# A helical minibinder against a barstar domain

A tryptophan sat at one end of the modelled binding site, its broad indole ring set among charged side chains. From there the surface ran along an acidic helix to a small patch of leucine and valine. The target was a barstar (barnase inhibitor) domain-containing protein from Cytophagales, and a 93-residue minibinder faced it with two helices and a loop. Nothing was measured in the lab: all structures and effects were computed.

Target sequence: MKNTHFLFINTNTDPADFFPGWRIARIDGKDSPSIKAFYNQLAEALDFPDYFGHNLDSLDEMLNDLQWIKEDKIVIFISNSADWLVREKTNERLPVLIDLLEATAEDWKWLDEDDDSDLKKKELRILFEDSPRIRKILEEQEIPFGIVD

Starting binder: SYEEELAEIEYRIDRLRKQLARLKAQIAKDEEERDEGAISDDEDGERRAFAERIMRRLIRALDKIDARLPALVVLVERLKQELAELVEAFRAS

Predicted structure:
């Protein structure tokens, strides 16, 4: 498995087989055709606090905190990824969300608990059920990705 | 290892440059949409708050890279010294 923030997994493969001990936030892309639906699904899957504002600024705050999560390792698994965010315009919030996820995972990787003593270090990865649409989005943004196999 | 550390720094710098370029393009687009009246005042406020947060994250990320640079310089100087010692020993034999 390539050690990248974004990963693809084959259809009919359970991510639990490859991420033992990880918190798996399961998001069905069919239930997340818009960014607002995604906010709702992700907030439920990761137990976001009540003050989550359902916007990108608040999402950034949540994903850079994660201290209410017991596990140190978190994977957001998006099944039916071909349907995920299909109602979003490709030149508006979708690329911004992708950048936010990648930057957040990278920031967690660079966290030094000794220097940033208020936060316990997390590891964040984004796992998609494989789809040509999502691959193209990541390639157009020049974001590296790996394959879980 | 030293090669892995350098590769991680180069990767992060490349990603930060691309994120900055995208942020600049998004700010310009948001300003155009605001001037055309295509977004509400509330939505404009949210977009501006997010842009400011990303700017602060980019600044902090660059500061962390700066903090690692002195350690890399020390590593390079140590390697240069080891090689100089090897060259001298080889020439003496």

Each mutant was made from, and compared with, the current lead, meaning the best binder so far.

## The hydrophobic patch and the acidic helix

The first mutant changed phenylalanine 50 to glutamate in the binder's second helix, where the ring had rested against the target's Leu56, Asp57, Val96 and Leu100. Our model estimated that this diminished binding. Glu50 kept Leu56 and paired with the target's Arg93, but that salt bridge probably could not pay for uncovering the hydrophobic patch.

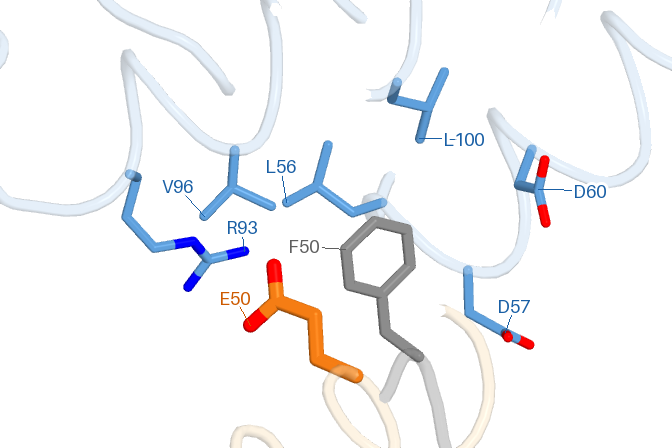
Phenylalanine 50 to glutamate, with the old side chain gray, the new one orange and target residues, including Leu56, Arg93, Val96 and Leu100, blue. In every panel, a dashed line is a polar contact in that particular model; the text follows the consensus of the predictions, so the two can differ.

In the first helix, glutamine 19 to arginine replaced a hydrogen bond partner of the target's Glu102. Predicted binding seemed about level with the current lead, which was retained. Arg19 reached the target's Ala103 and formed a salt bridge with Asp107, while the binder's Tyr11 and Arg15 lost contacts, perhaps cancelling the gain.

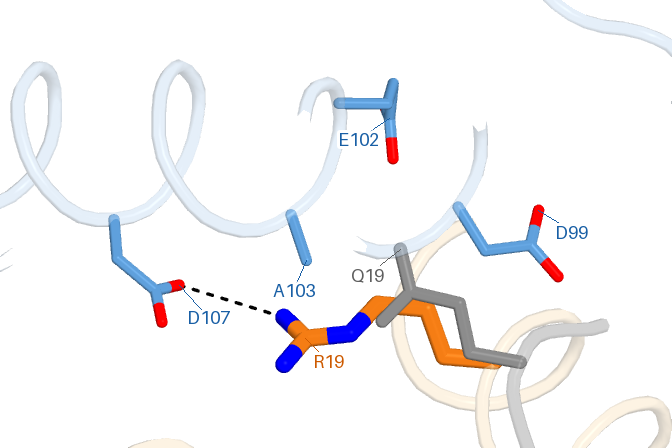
Glutamine 19 to arginine, near the target's Glu102, Ala103 and Asp107.

Arginine 15 to asparagine shortened a side chain that formed a salt bridge with the target's Glu102, touched Ile143 and hydrogen-bonded to the backbone of Glu142. The prediction was that this mutant should bind less tightly. It could not be placed reliably, though asparagine plausibly lacked the charge and reach to serve all those partners.

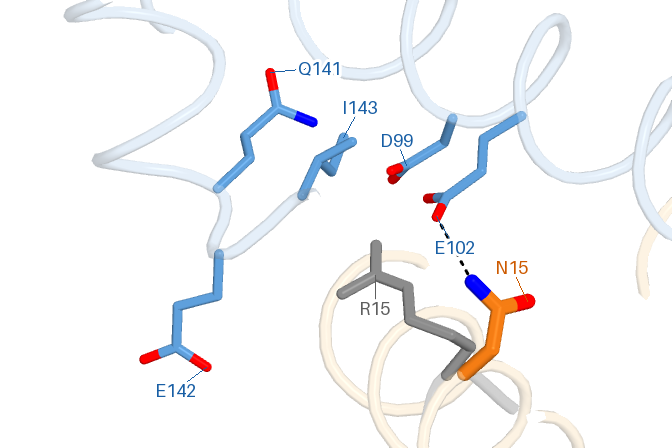
Arginine 15 to asparagine, with the target's Glu102, Glu142 and Ile143.

The next mutant combined arginine 15 to phenylalanine with arginine 57 to aspartate. From the second helix, Arg57 had bridged the target's Asp60 and Asp107, touched Ala103 and hydrogen-bonded to Thr104. The pair was expected to weaken binding greatly, and no trustworthy pose emerged. Losing two positive charges and adding a negative one probably suited this acidic surface poorly, but the two effects could not be separated.

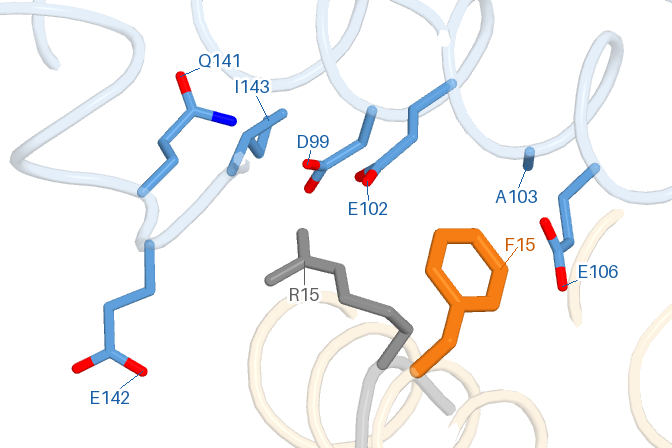
Arginine 15 to phenylalanine, with the target's Glu102, Glu106 and Glu142.

Arginine 12 to valine altered a first-helix residue that lay against the target's Glu106 and Trp110 and paired with Asp107. With valine there, computed affinity fell. Val12 still touched the tryptophan but neither acid, suggesting that nonpolar contact alone did not replace a long, charged side chain.

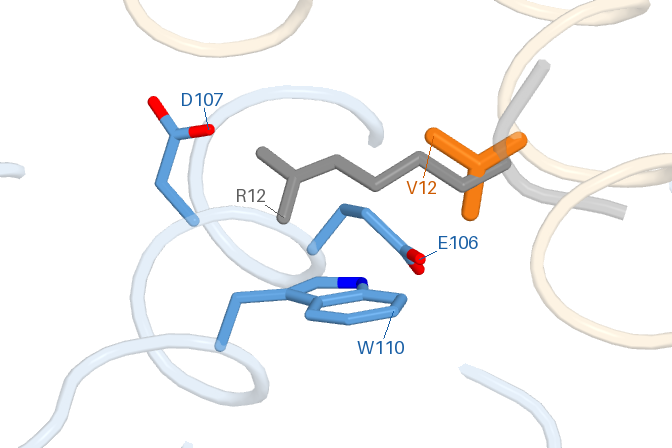
Arginine 12 to valine, beside the target's Glu106, Asp107 and Trp110.

## Around the target's Asp60 and Trp110

Isoleucine 54 to glutamine changed a second-helix residue with no consistent target contact. Our model estimated that this boosted binding, and the mutant became the current lead. Gln54 hydrogen-bonded to the target's Asp60, and the binder's Lys64 to the backbone of the target's Trp110. Offering the carboxylate an amide apparently outweighed the losses, which included the salt bridge from the binder's Arg53 to that same aspartate.

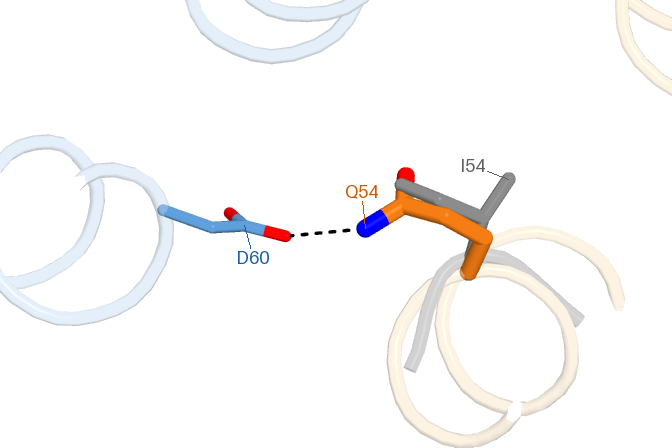
Isoleucine 54 to glutamine, next to the target's Asp60.

In the binder's loop, arginine 68 to glutamate reversed the charge of a residue lying on the target's Trp110. Modelled binding seemed weaker than for the current lead. Glu68 only grazed the ring, and the binder's Arg12 lost its salt bridge to the target's Asp107. A cation generally suits an indole face better than an anion does, which may have contributed.

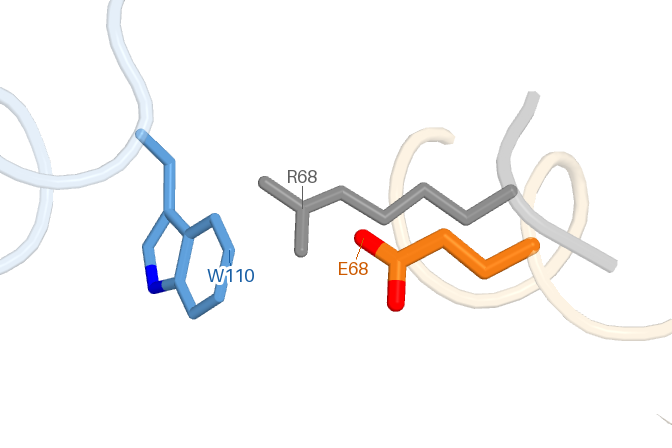
Arginine 68 to glutamate, beside the target's Trp110.

Arginine 56 to alanine and arginine 57 to alanine came together in the second helix. Arg56 had no regular partner on the target, whereas Arg57 spanned its Asp60 and Asp107. This mutant was predicted to bind far less tightly. Neither alanine held a target contact, so the missing Arg57 bridges were the likelier cause, although the pair did not isolate it.

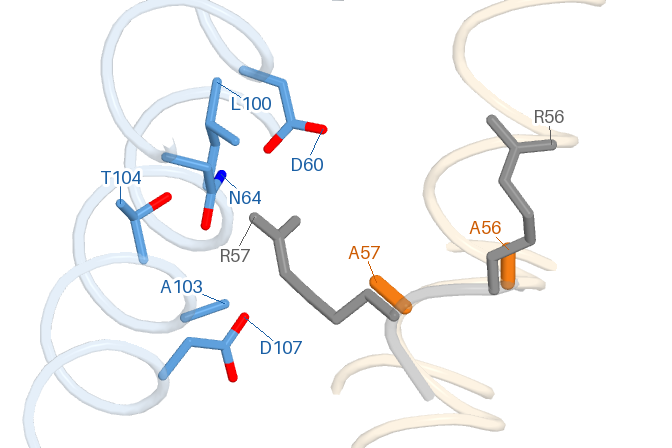
Arginines 56 and 57 to alanine, with the target's Asp60, Thr104 and Asp107.

Another double mutant joined glutamate 36 to alanine, at a first-helix position without stable target contact, with phenylalanine 50 to leucine, over the hydrophobic patch. The combination was expected to weaken binding. Leu50 touched the target's Leu56 and Asp57 but no longer Val96 or Leu100, hinting that it was too small for the patch.

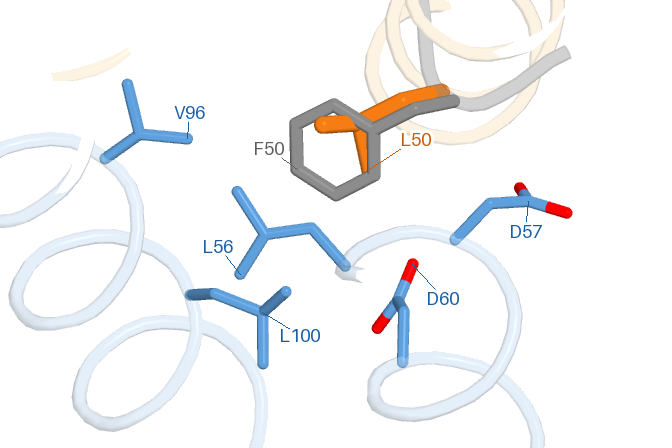
Phenylalanine 50 to leucine, among the target's Leu56, Asp57, Val96 and Leu100.

Phenylalanine 50 to aspartate exchanged the ring on that patch for a short acid. With this substitution, predicted affinity fell steeply. The model settled on no dependable arrangement, but a carboxylate would presumably cover little nonpolar surface and repel the target's Asp57 and Asp60.

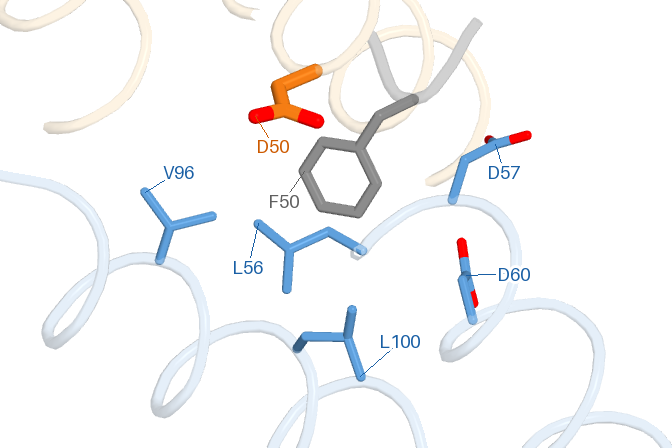
Phenylalanine 50 to aspartate, with the target's Leu56, Asp57, Asp60 and Leu100.

Arginine 57 to methionine put a long, neutral side chain in place of the bridge between the target's Asp60 and Asp107. Our model estimated that this sharply diminished binding. The pose was uncertain, but this single substitution suggested that the position needed arginine's charge and hydrogen bond donors as well as length.

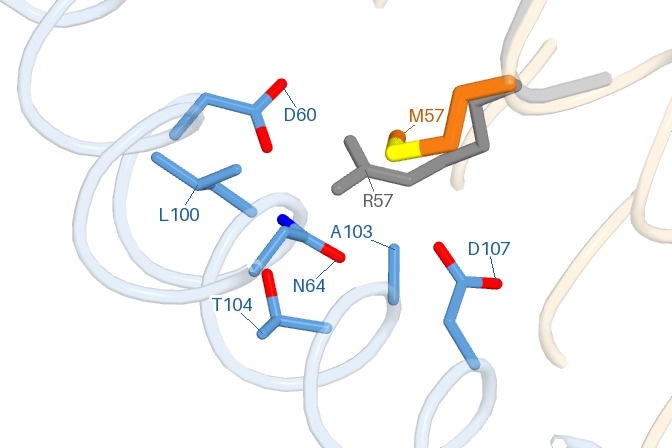
Arginine 57 to methionine, laid onto the earlier design's pose, with the target's Asp60, Thr104 and Asp107.

## The binder's loop and the helical face

Aspartate 66 to proline changed a loop residue that had no lasting contact with the target. Predicted binding seemed stronger, and this mutant, which also carried Gln54, became the current lead. Pro66 made no steady contact either. The binder's Lys64, Ile65 and Arg68 let go of the target's Trp110, while its Glu8 settled against that ring and its Lys18 against the target's Glu142. Proline may have stiffened the loop, but the contacts did not clearly explain the gain.

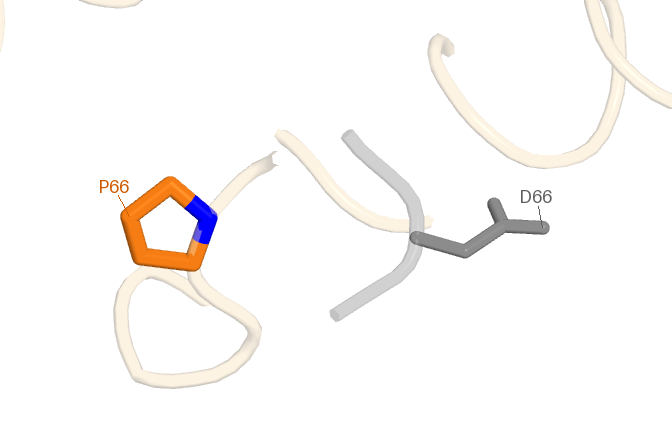
Aspartate 66 to proline, with the old binder laid onto the new pose and no target residue near enough to draw.

Phenylalanine 50 to leucine was then made alone, with the ring still covering the target's Leu56, Asp57, Val96 and Leu100. The model indicated that it should bind less tightly than the current lead. Leucine again missed Val96 and Leu100, supporting the idea that size mattered here along with hydrophobicity.

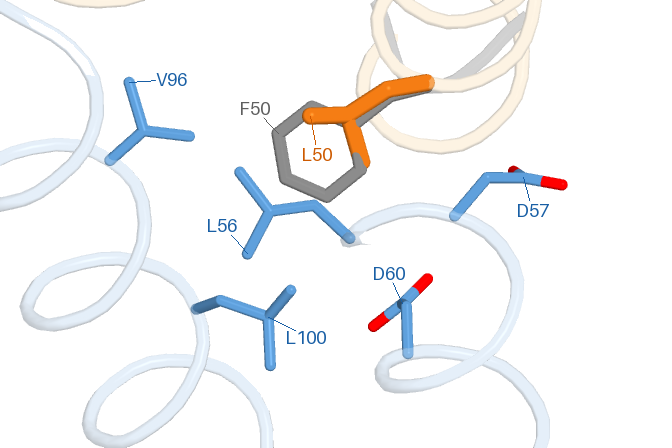
Phenylalanine 50 to leucine, facing the target's Leu56, Val96 and Leu100.

Glutamine 19 to arginine returned on a lead in which the glutamine rested against the target's Ala103. It was expected to improve binding and was carried forward. Arg19 kept that contact and added a salt bridge to the target's Asp107, while the binder's Arg57 gained a hydrogen bond to the backbone of Ala103. The substitution had been neutral earlier, and perhaps helped now because it cost the binder's Tyr11 and Arg15 no contacts.

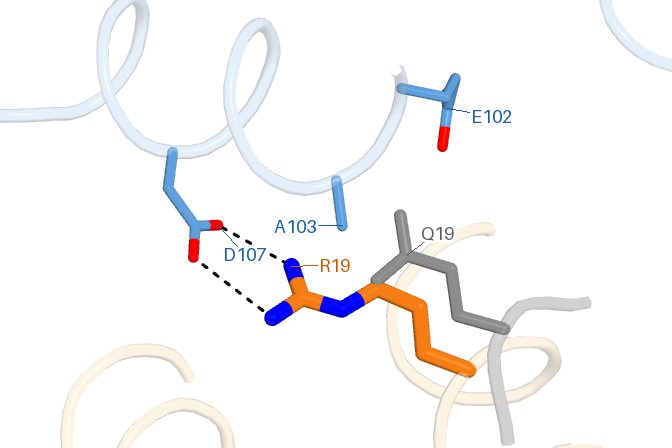
Glutamine 19 to arginine, with the target's Glu102, Ala103 and Asp107.

On this new lead, phenylalanine 50 to glutamate again replaced the ring on the hydrophobic patch. With glutamate there, computed affinity dropped. Glu50 touched the target's Leu56 and Asp57 but gave up Val96 and Leu100, and its charge sat close to Asp57 and Asp60, probably adding repulsion to poorer packing.

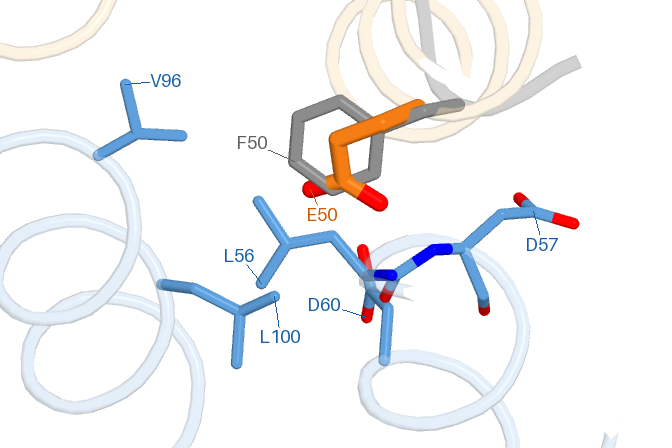
Phenylalanine 50 to glutamate, near the target's Leu56, Asp57 and Asp60.

Phenylalanine 50 to arginine brought the opposite charge to the same patch. Our model estimated that binding was greatly diminished, and it could not position the binder with confidence. Even with acids nearby, a positive charge was apparently no substitute for the nonpolar ring.

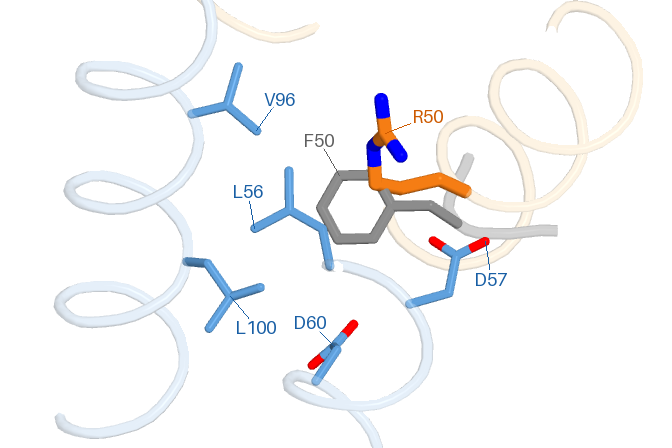
Phenylalanine 50 to arginine, with the target's Asp57, Asp60, Val96 and Leu100.

In the first helix, arginine 15 to asparagine was paired with glutamine 26 to isoleucine. Arg15 had held the target's Glu102 and the backbone of Glu142, while Gln26 only brushed its Val96. Predicted binding seemed stronger, and both substitutions were kept. Asn15 hydrogen-bonded to Glu102 and Ile26 nestled against Val96, though the binder's Ile9 and Lys29 lost contacts. Wider coverage of the hydrophobic patch was a plausible reason, since Asn15 alone had fared worse in the starting design. The background had changed, however, so neither substitution could be credited separately.

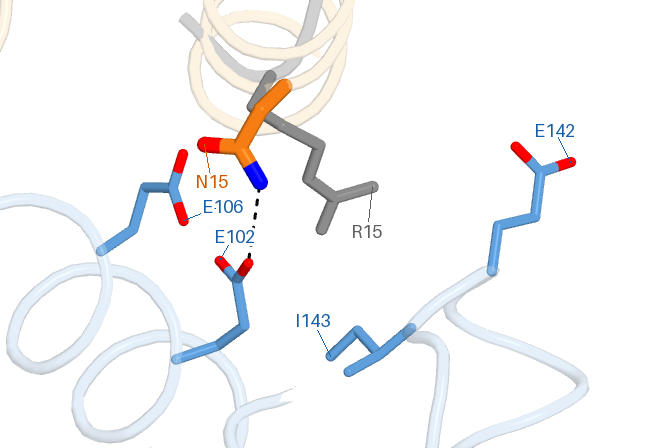
Arginine 15 to asparagine, with the target's Glu102, Glu106 and Glu142.

## The whole interface

That mutant was the best overall, ranking far above the start with a confidently predicted interface. It differed from the starting binder by Asn15, Arg19, Ile26, Gln54 and Pro66.

Final binder: SYEEELAEIEYRIDNLRKRLARLKAIIAKDEEERDEGAISDDEDGERRAFAERQMRRLIRALDKIPARLPALVVLVERLKQELAELVEAFRAS

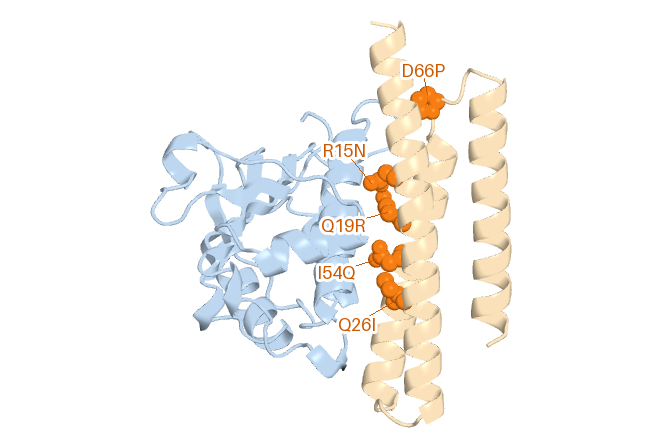
The final complex, with the target pale blue, the binder pale orange and side chains that differ from the start as orange spheres.

The predictions favored two anchors on the binder's second helix. Position 50 needed a large nonpolar side chain across the target's Leu56, Val96 and Leu100, where phenylalanine outranked leucine, glutamate, aspartate and arginine. Position 57 needed arginine between the target's Asp60 and Asp107, and every mutant lacking it fared far worse.

Around those anchors, the model preferred binder arginines at 12 and, in the later background, 19, both reaching the target's Asp107. It also favored a hydrogen-bonding amide at binder position 54 and proline at 66, with isoleucine at 26 and asparagine at 15 supported only as a pair. The changes to avoid were shrinking or charging the binder's Phe50, stripping the charge from Arg12 or Arg57, and placing an acid at position 68 beside the target's tryptophan.